The target is an XRE family transcriptional regulator from Coriobacteriales.

Target sequence: MLQLKRLRKERGMTAREMAAKLGMKADTYGKWEYGVNGMSIENVCAVADVLDVTLDELVGRPVSVSALAERKTYLTNLYERCEDGRRDTLIKTAESFAELDSLRQKGAR

Starting nanobody, numbered sequentially along its chain: EVQLVESGGGVVQPGGSLRLSCAASGFAISDFAMYWYRQAAGIERELIATIFRYGRPVYVDSVKGRFTISRDNSENTMYLQMNSLRAEDTGLYYCARNNPARPGSEYWGQGTLVTVSS

Predicted starting complex, target first:
Amino acid sequence: MLQLKRLRKERGMTAREMAAKLGMKADTYGKWEYGVNGMSIENVCAVADVLDVTLDELVGRPVSVSALAERKTYLTNLYERCEDGRRDTLIKTAESFAELDSLRQKGAR
Amino acid sequence: EVQLVESGGGVVQPGGSLRLSCAASGFAISDFAMYWYRQAAGIERELIATIFRYGRPVYVDSVKGRFTISRDNSENTMYLQMNSLRAEDTGLYYCARNNPARPGSEYWGQGTLVTVSS
């Protein structure tokens, strides 16, 4: 089932704010949250874009696991265990490492 | 580092047109929904348009039919074409993108000033 209400609330968004970003009436958006079927693919993609999630996350489908995916999941779990201030620091540190590696490659521009 | 730089603001007469630009760096503009907001003096920022990764853009009623949001992925730049400008369109115009590292927050540009006066 679609995870609209959970994902919206996690982002601190009201149904009115969500509807505004989608260019629709709040009542119409609310019917989507109640589980009314019939969202077009375009609407599902627009909702995923506004919530900044994958379609798998939006529908609540388990992510396929691989060695790389396990490493990414582990990093995400560490991030989620941090308080907000440390999360910001973690992101800034990761950005610095990625920039250094980009400069090491000749394609850094 | 995610950066957004707005440009193209200026002074125009009512009924005039302007095209605003939002130059993006640090990310591909095609990978995110993006927004235009405006802020009149003494008022909170107002969402005016959304462009999605796919599908048609959407607008608030006050600008629908007059403003057109678009983007050029090869230039990594989003645009706002503003036609039939009115005095109430005066304000600072900002482009914005979601911040997935801090959900619920957004990255913002510095804003570009649009003044509609006779």
């Amino acid at each position: 089932m679609l995870q609209l209400k959970r994902l919206r609330k996690e982002r601190g968004m009201t149904a009115r704010e969500m509807a505004a970003k989608l260019g629709m009436k709040a009542d119409t958006y609310g019917k989507w949250e109640y589980g009314v079927n019939g969202m077009s693919i375009e609407n599902v993609c627009a909702v995923a874009d506004v919530l900044d999630v994958t379609l798998d996350e939006l529908v609540g489908r388990p992510v396929s696991v691989s060695a790389l995916a396990e490493r990414k999941t582990y990093l995400t779990n560490l991030y989620e265990r941090c308080e907000d201030g440390r999360r910001d620091t973690l992101i800034k540190t990761a950005e610095s490492f990625a920039e250094l590696d980009s400069l090491r490659q000749k394609g850094a521009r | 580092e995610v950066q957004l730089v707005e440009s193209g603001g200026g002074v125009v007469q009512p009924g005039g047109s302007l095209r605003l630009s939002c130059a993006a760096s640090g990310f591909a503009i095609s990978d995110f929904a993006m927004y235009w907001y405006r802020q009149a003096a003494g008022i909170e920022r107002e969402l005016i348009a959304t462009i999605f990764r796919y599908g048609r853009p959407v607008y608030v009623d006050s600008v629908k039919g007059r403003f057109t949001i678009s983007r050029d992925n090869s230039e990594n730049t989003m645009y706002l074409q503003m036609n039939s400008l009115r005095a109430e369109d005066t304000g600072l115009y900002y482009c914005a993108r979601n911040n997935p590292a801090r959900p619920g927050s957004e990255y913002w540009g510095q804003g570009t000033l649009v003044t509609v006066s006779s």

All structures and effects of edits described here are computed predictions, not measurements.

The binder's Y35, in CDR1, rests against target K21, and its T50, in CDR2, hydrogen-bonds to that lysine's backbone. Which direction does predicted binding move with Y35L+T50L?

Result: Sharply downward, and the variant has no reliable placement on the target. Leucine offers neither a flat ring nor a hydroxyl, so both ways of holding K21 probably suffer, though the two effects cannot be separated. The starting design remains the current lead.

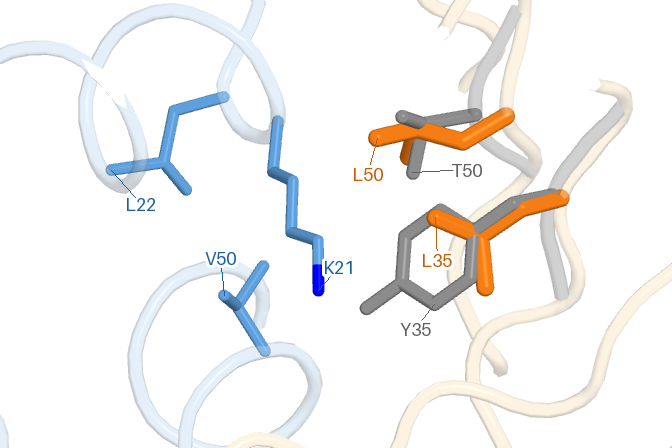
Y35L+T50L is laid onto the earlier design's pose, with old side chains gray, new ones orange, and target K21, L22 and V50 blue. Dashes in these pictures mark polar contacts in a single prediction; the text follows the consensus of the predictions, so the two can differ.

Binder Y35 touches target K21, while binder R53 meets target D49 through packing, a salt bridge and a hydrogen bond from its own backbone. Does Y35T+R53G impair predicted binding?

Result: Yes, modelled binding is severely impaired, and no convincing complex forms. Threonine is much shorter than tyrosine and glycine cannot make a salt bridge, so either edit could be responsible.

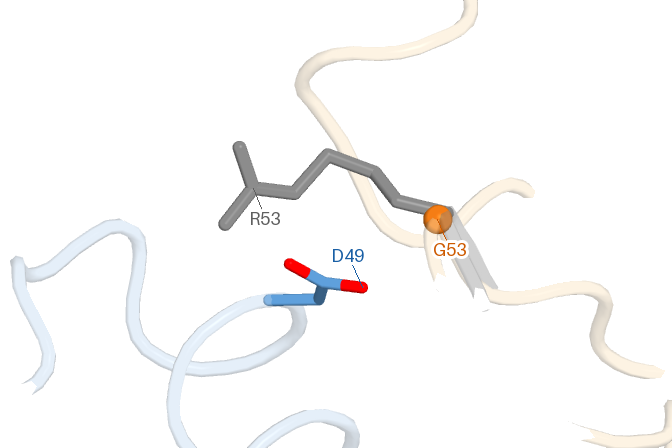
R53G is shown beside target D49.

Would it be possible to tell how binding shifts, if at all, with Y35S+G104A? This variant replaces the binder's ring against target K21 and a CDR3 glycine that only grazes target R11.

Result: Predicted binding shifts far downward, leaving the pose uncertain. Removal of Y35 is common to all the variants so far, which suggests that its ring matters, although alanine might also restrict a loop shape that glycine allows.

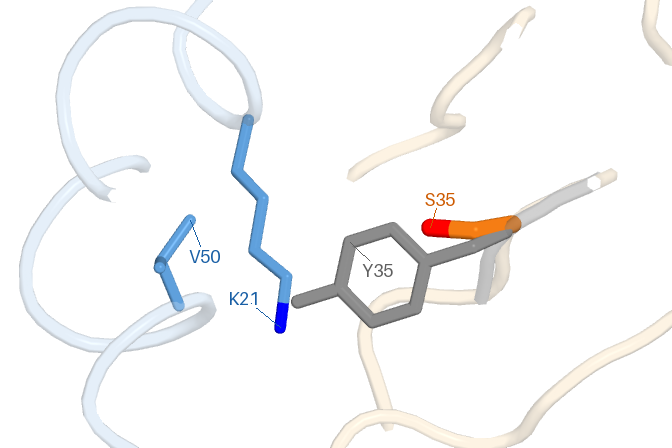
Y35S is laid onto the earlier design's pose near target K21 and V50.

In CDR2, the binder's F52 nestles against L22, A46 and V50 on the target's helices. Would you expect F52Q to help this binder engage the target?

Result: No, it is expected to hinder engagement greatly, and the binder cannot be placed with confidence. These target residues form a nonpolar patch, which a phenyl ring probably covers much better than a flexible, polar glutamine.

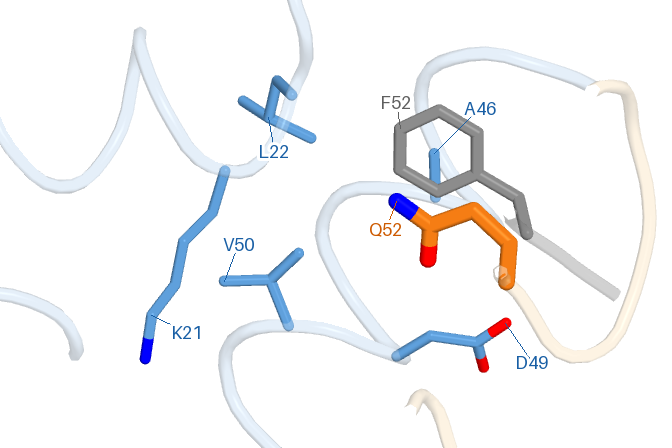
F52Q is shown with target K21, L22, A46, D49 and V50.

Next to the patch covered by binder F52, binder V58 lies against target L22 and G23. Is the interaction likely to be reinforced by F52W+V58K?

Result: No, it is predicted to be badly undermined, with no dependable pose. Tryptophan may be too bulky for the patch, or lysine may bring an unwelcome charge to a nonpolar contact. The pair does not show whether tryptophan alone would fit.

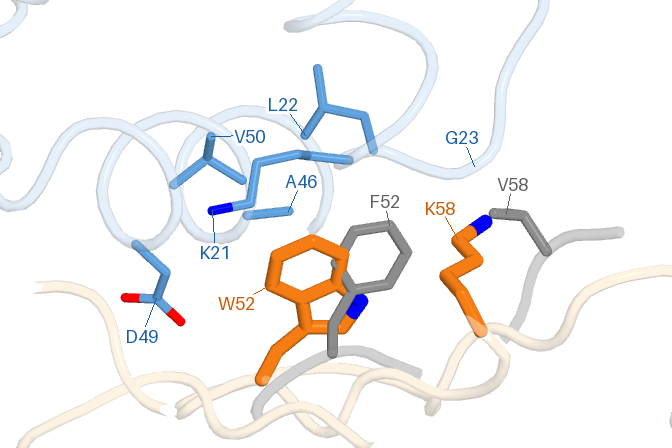
F52W+V58K is shown with target K21, L22, G23, A46, D49 and V50.

The binder's A101, in CDR3, touches target I91 and uses its backbone to hydrogen-bond to target Y79. Which direction does binding move with A101F?

Result: Nowhere; predicted binding stays about flat. The phenylalanine keeps those contacts and adds packing against Y79, while binder P100 loses its packing against target D52. The gain and loss may offset each other, and the edit is not kept.

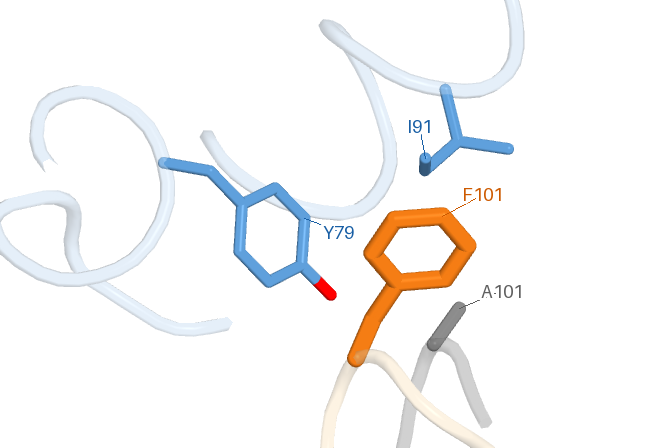
A101F is shown with target Y79 and I91.

Binder T50 hydrogen-bonds to the backbone of target K21, and binder G55, also in CDR2, just brushes target E42. Does T50E+G55Y impair binding?

Result: Yes, predicted binding is heavily impaired, and no trustworthy arrangement emerges. A longer, charged glutamate probably cannot reproduce threonine's hydrogen bond, while tyrosine could crowd or reshape the loop. Neither explanation is tested alone.

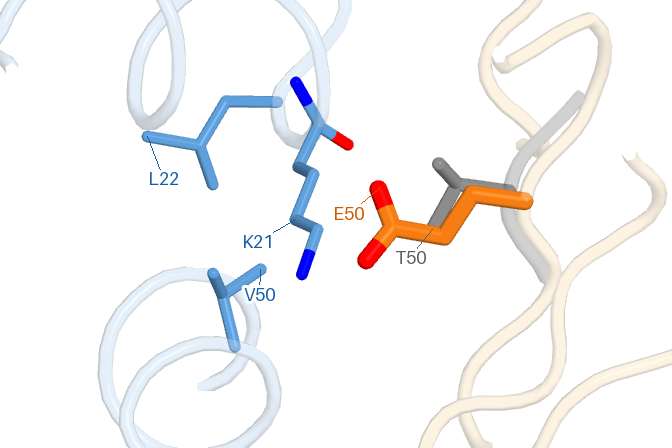
T50E is laid onto the earlier design's pose beside target K21, L22 and V50.

The binder's R53 pairs with target D49, and the backbone of its R56 hydrogen-bonds to target E42. Can you tell how binding shifts, if at all, with R53Y+R56Y?

Result: It shifts steeply downward in the prediction, and the pose becomes unreliable. CDR2 faces acidic residues here, so exchanging its arginines for neutral rings plausibly removes useful electrostatic attraction.

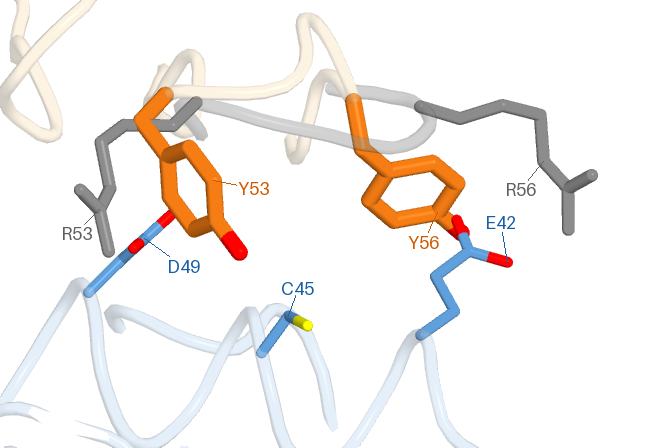
R53Y+R56Y is laid onto the earlier design's pose with target E42, C45 and D49.

In CDR3, the binder's E106 forms a salt bridge with target K21. Would you expect E106L to help the binder engage?

Result: Yes, it is predicted to help, even though leucine only skims K21. Elsewhere, binder N98 gains a hydrogen bond to the backbone of target D49 and packing against target D52, while binder P100 loses its packing there. The benefit may come from CDR3 settling differently, since leucine's own contact does not explain it. This variant becomes the current lead.

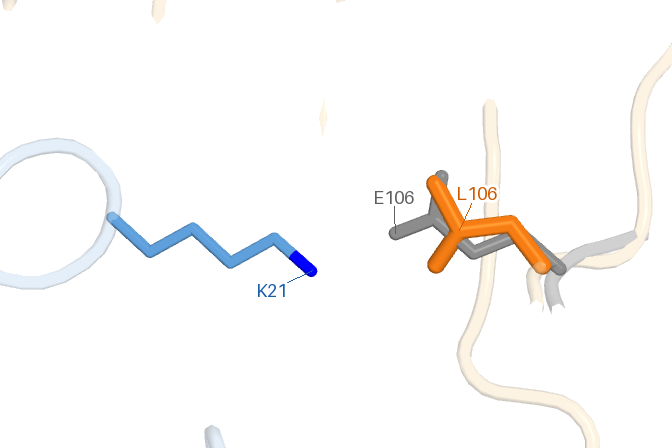
E106L is shown beside target K21.

In the current lead, Y54 of CDR2 leans on target E42, and L106 hardly reaches target K21. Is the interaction likely to be reinforced by Y54D+L106E?

Result: No, the predicted interaction is left much as it is. Binder D54 has no stable contact, and E106 regains its salt bridge with K21. Undoing the previous edit carries no clear cost alongside Y54D, so the edits may compensate, or leucine's advantage may depend on context. The lead keeps Y54 and L106.

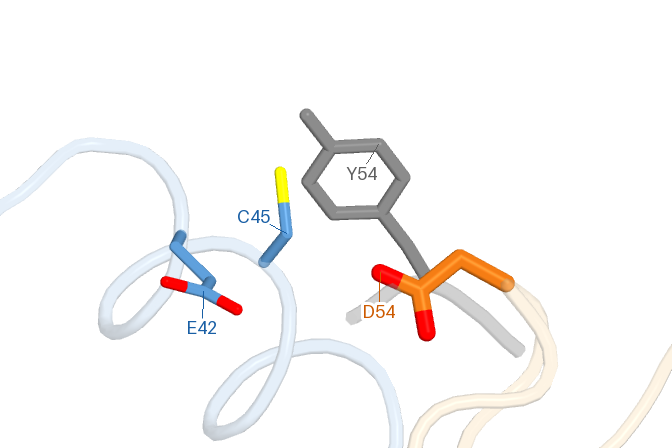
Y54D is shown with target E42 and C45.

The current lead's P100 makes only glancing contact with target D52, and its A101 now has no consistent partner. Which direction does binding move with the CDR3 edits P100R+A101D?

Result: Upward, by prediction. Binder R100 packs against D52 and forms a salt bridge with it, and binder F32 also comes to rest on that target loop residue. D101 makes no lasting contact. The new charge pair is the likeliest reason, although this variant does not isolate it. Both edits are carried forward.

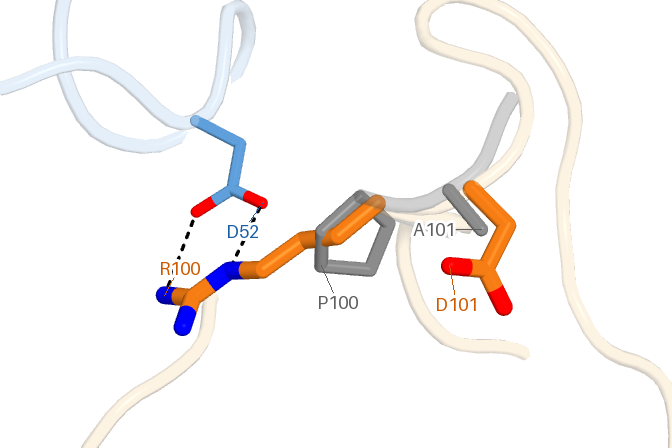
P100R+A101D is shown with target D52.

The binder's Y35 still lies against target K21. Does Y35F, which removes only the hydroxyl, impair binding?

Result: No; predicted binding is left essentially intact. F35 keeps the packing, although binder N98 loses its hydrogen bond to the backbone of target D49. The ring therefore seems more important than the hydroxyl, perhaps as a surface for lysine's long hydrocarbon stem. The lead retains Y35.

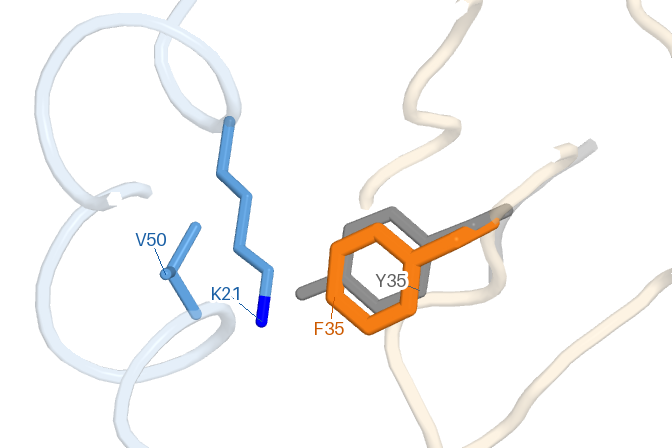
Y35F is shown with target K21 and V50.

In the current lead's CDR2, Y54 now only grazes target D49, and P57 has no regular contact with the target. How does binding shift, if at all, with Y54S+P57G?

Result: Computed binding shifts upward. Neither edited position gains a contact, but binder R56, between them, now packs against target E42 and forms a salt bridge with it. A smaller side chain and a freer backbone may let the loop present that arginine better. The credit belongs to the pair, and both edits join the current lead.

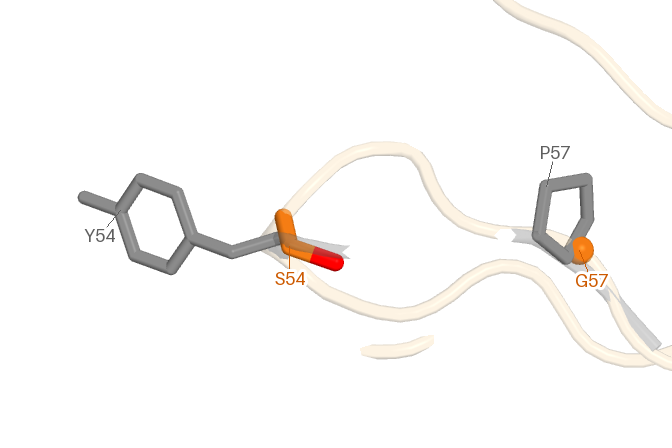
Y54S+P57G is shown with no target residue close enough to be drawn.

The binder's new S54 has only a faint contact with target D49. Would you expect S54A to help engagement?

Result: No, predicted engagement seems unaffected. Alanine sits just as lightly against D49, suggesting that serine's hydroxyl contributes little. The lead keeps S54.

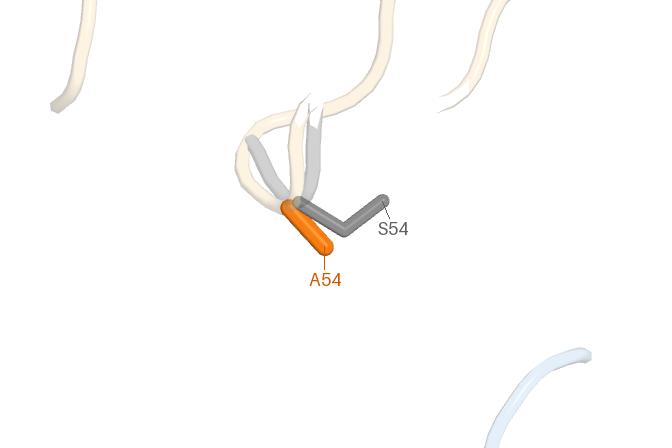
S54A is shown with the old binder laid onto the new pose and no target residue near enough to be drawn.

Back in CDR1, the ring of binder Y35 presses against target K21. Is the interaction likely to be reinforced by Y35P?

Result: No, it is predicted to be undermined. Proline makes no sustained contact with the target, and binder N98 loses its hydrogen bond to the backbone of target D49. Because Y35F loses that bond without a clear penalty, the missing ring or proline's backbone constraint is the more likely cause. The edit is dropped.

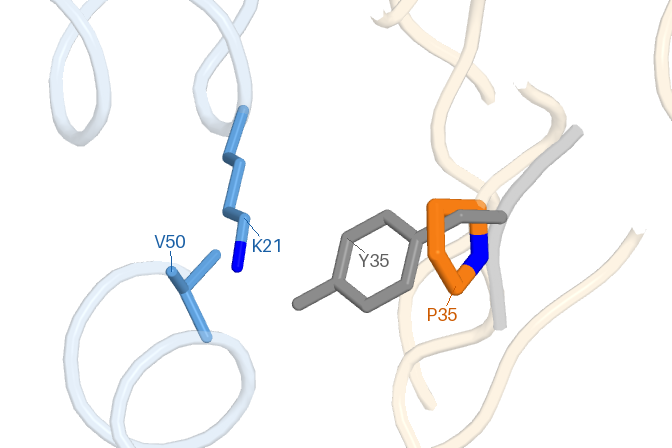
Y35P is shown with target K21 and V50.

Binder Y59, in CDR2, brushes target G23, while binder R100 packs and pairs its charge with target D52. Which direction does binding move with Y59F+R100K?

Result: Nowhere much; modelled binding stays level. K100 preserves the packing and salt bridge and adds a hydrogen bond to the backbone of D52. F59 has no steady partner, and binder N98 loses its bond to the backbone of target D49. Either positive side chain appears to serve at position 100, and the lead is unchanged.

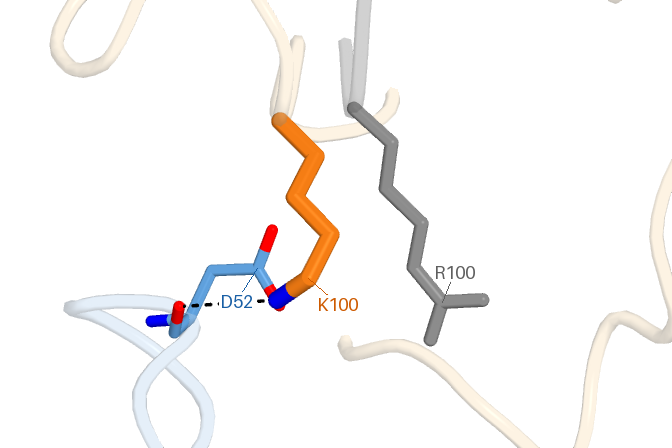
R100K is shown beside target D52.

The binder's N98 hydrogen-bonds to the backbones of target D49 and V50 and touches target D52, the salt-bridge partner of binder R100. Does N98S+R100E impair binding?

Result: Yes, predicted binding is greatly impaired. S98 packs against D52 and hydrogen-bonds to it, but the bonds to D49 and V50 are gone, and E100 puts a negative charge beside the negative D52. Repulsion and lost backbone anchoring may both contribute. Neither edit is kept.

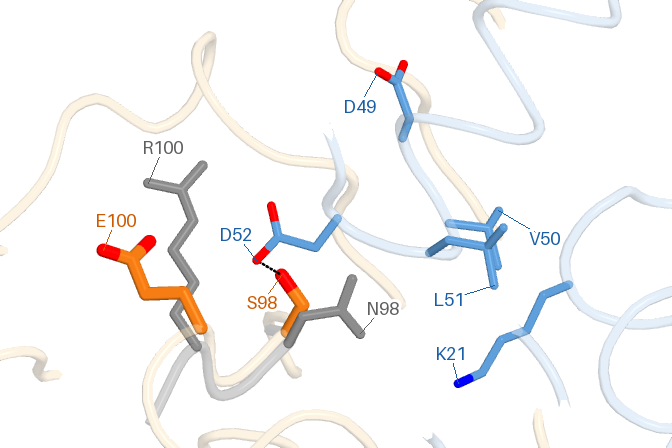
N98S+R100E is shown with target K21, D49, V50, L51 and D52.

Binder L106 lies at the fringe of target K21. Can you tell how binding shifts, if at all, with L106F?

Result: Predicted binding does not shift appreciably. Phenylalanine also only skims K21, so its larger surface apparently finds nothing more to cover. The lead keeps L106.

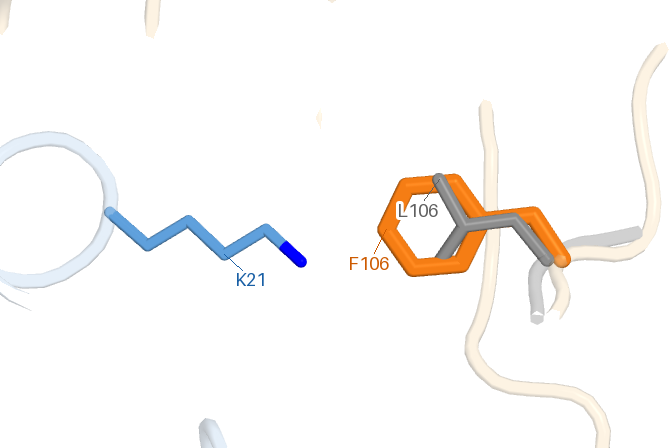
L106F is shown near target K21, with the old binder laid onto the new pose.

The best design overall carries Y54S+P57G+P100R+A101D+E106L. It is predicted to bind far better than the starting nanobody, and its interface is modelled with confidence.

Final sequence: EVQLVESGGGVVQPGGSLRLSCAASGFAISDFAMYWYRQAAGIERELIATIFRSGRGVYVDSVKGRFTISRDNSENTMYLQMNSLRAEDTGLYYCARNNRDRPGSLYWGQGTLVTVSS

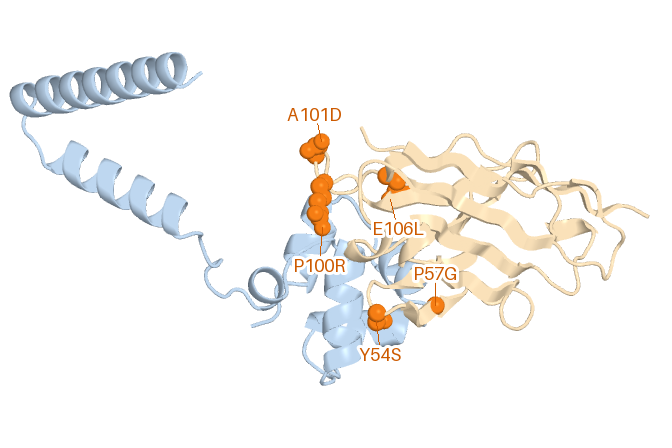
The whole final complex is shown with the target pale blue, the binder pale orange, and side chains that differ from the start as orange spheres.

The predictions favor a binder with a nonpolar core of contacts. Phenylalanine at binder position 52 covers target L22, A46 and V50, with binder V58 alongside on target L22 and G23. Around target K21, they favor tyrosine or phenylalanine at binder position 35, accompanied by packing from framework L47 and a hydrogen bond from T50 to the target backbone.

They also favor positive side chains facing the target's acidic residues: binder R53 near D49, R56 at E42, and arginine or lysine at position 100 against D52. The binder's N98 holds the backbone of target D49 and V50. Away from the main contacts, a small residue at binder position 54 together with glycine at 57, and leucine or phenylalanine at 106, appear to help indirectly.

The changes to avoid in the binder are a polar replacement such as glutamine at 52 and loss of the ring at 35. Paired edits also argue, less specifically, against replacing T50, combining extra bulk at 52 with a charge at 58, removing the CDR2 arginines, or shortening N98 while placing an acid opposite target D52.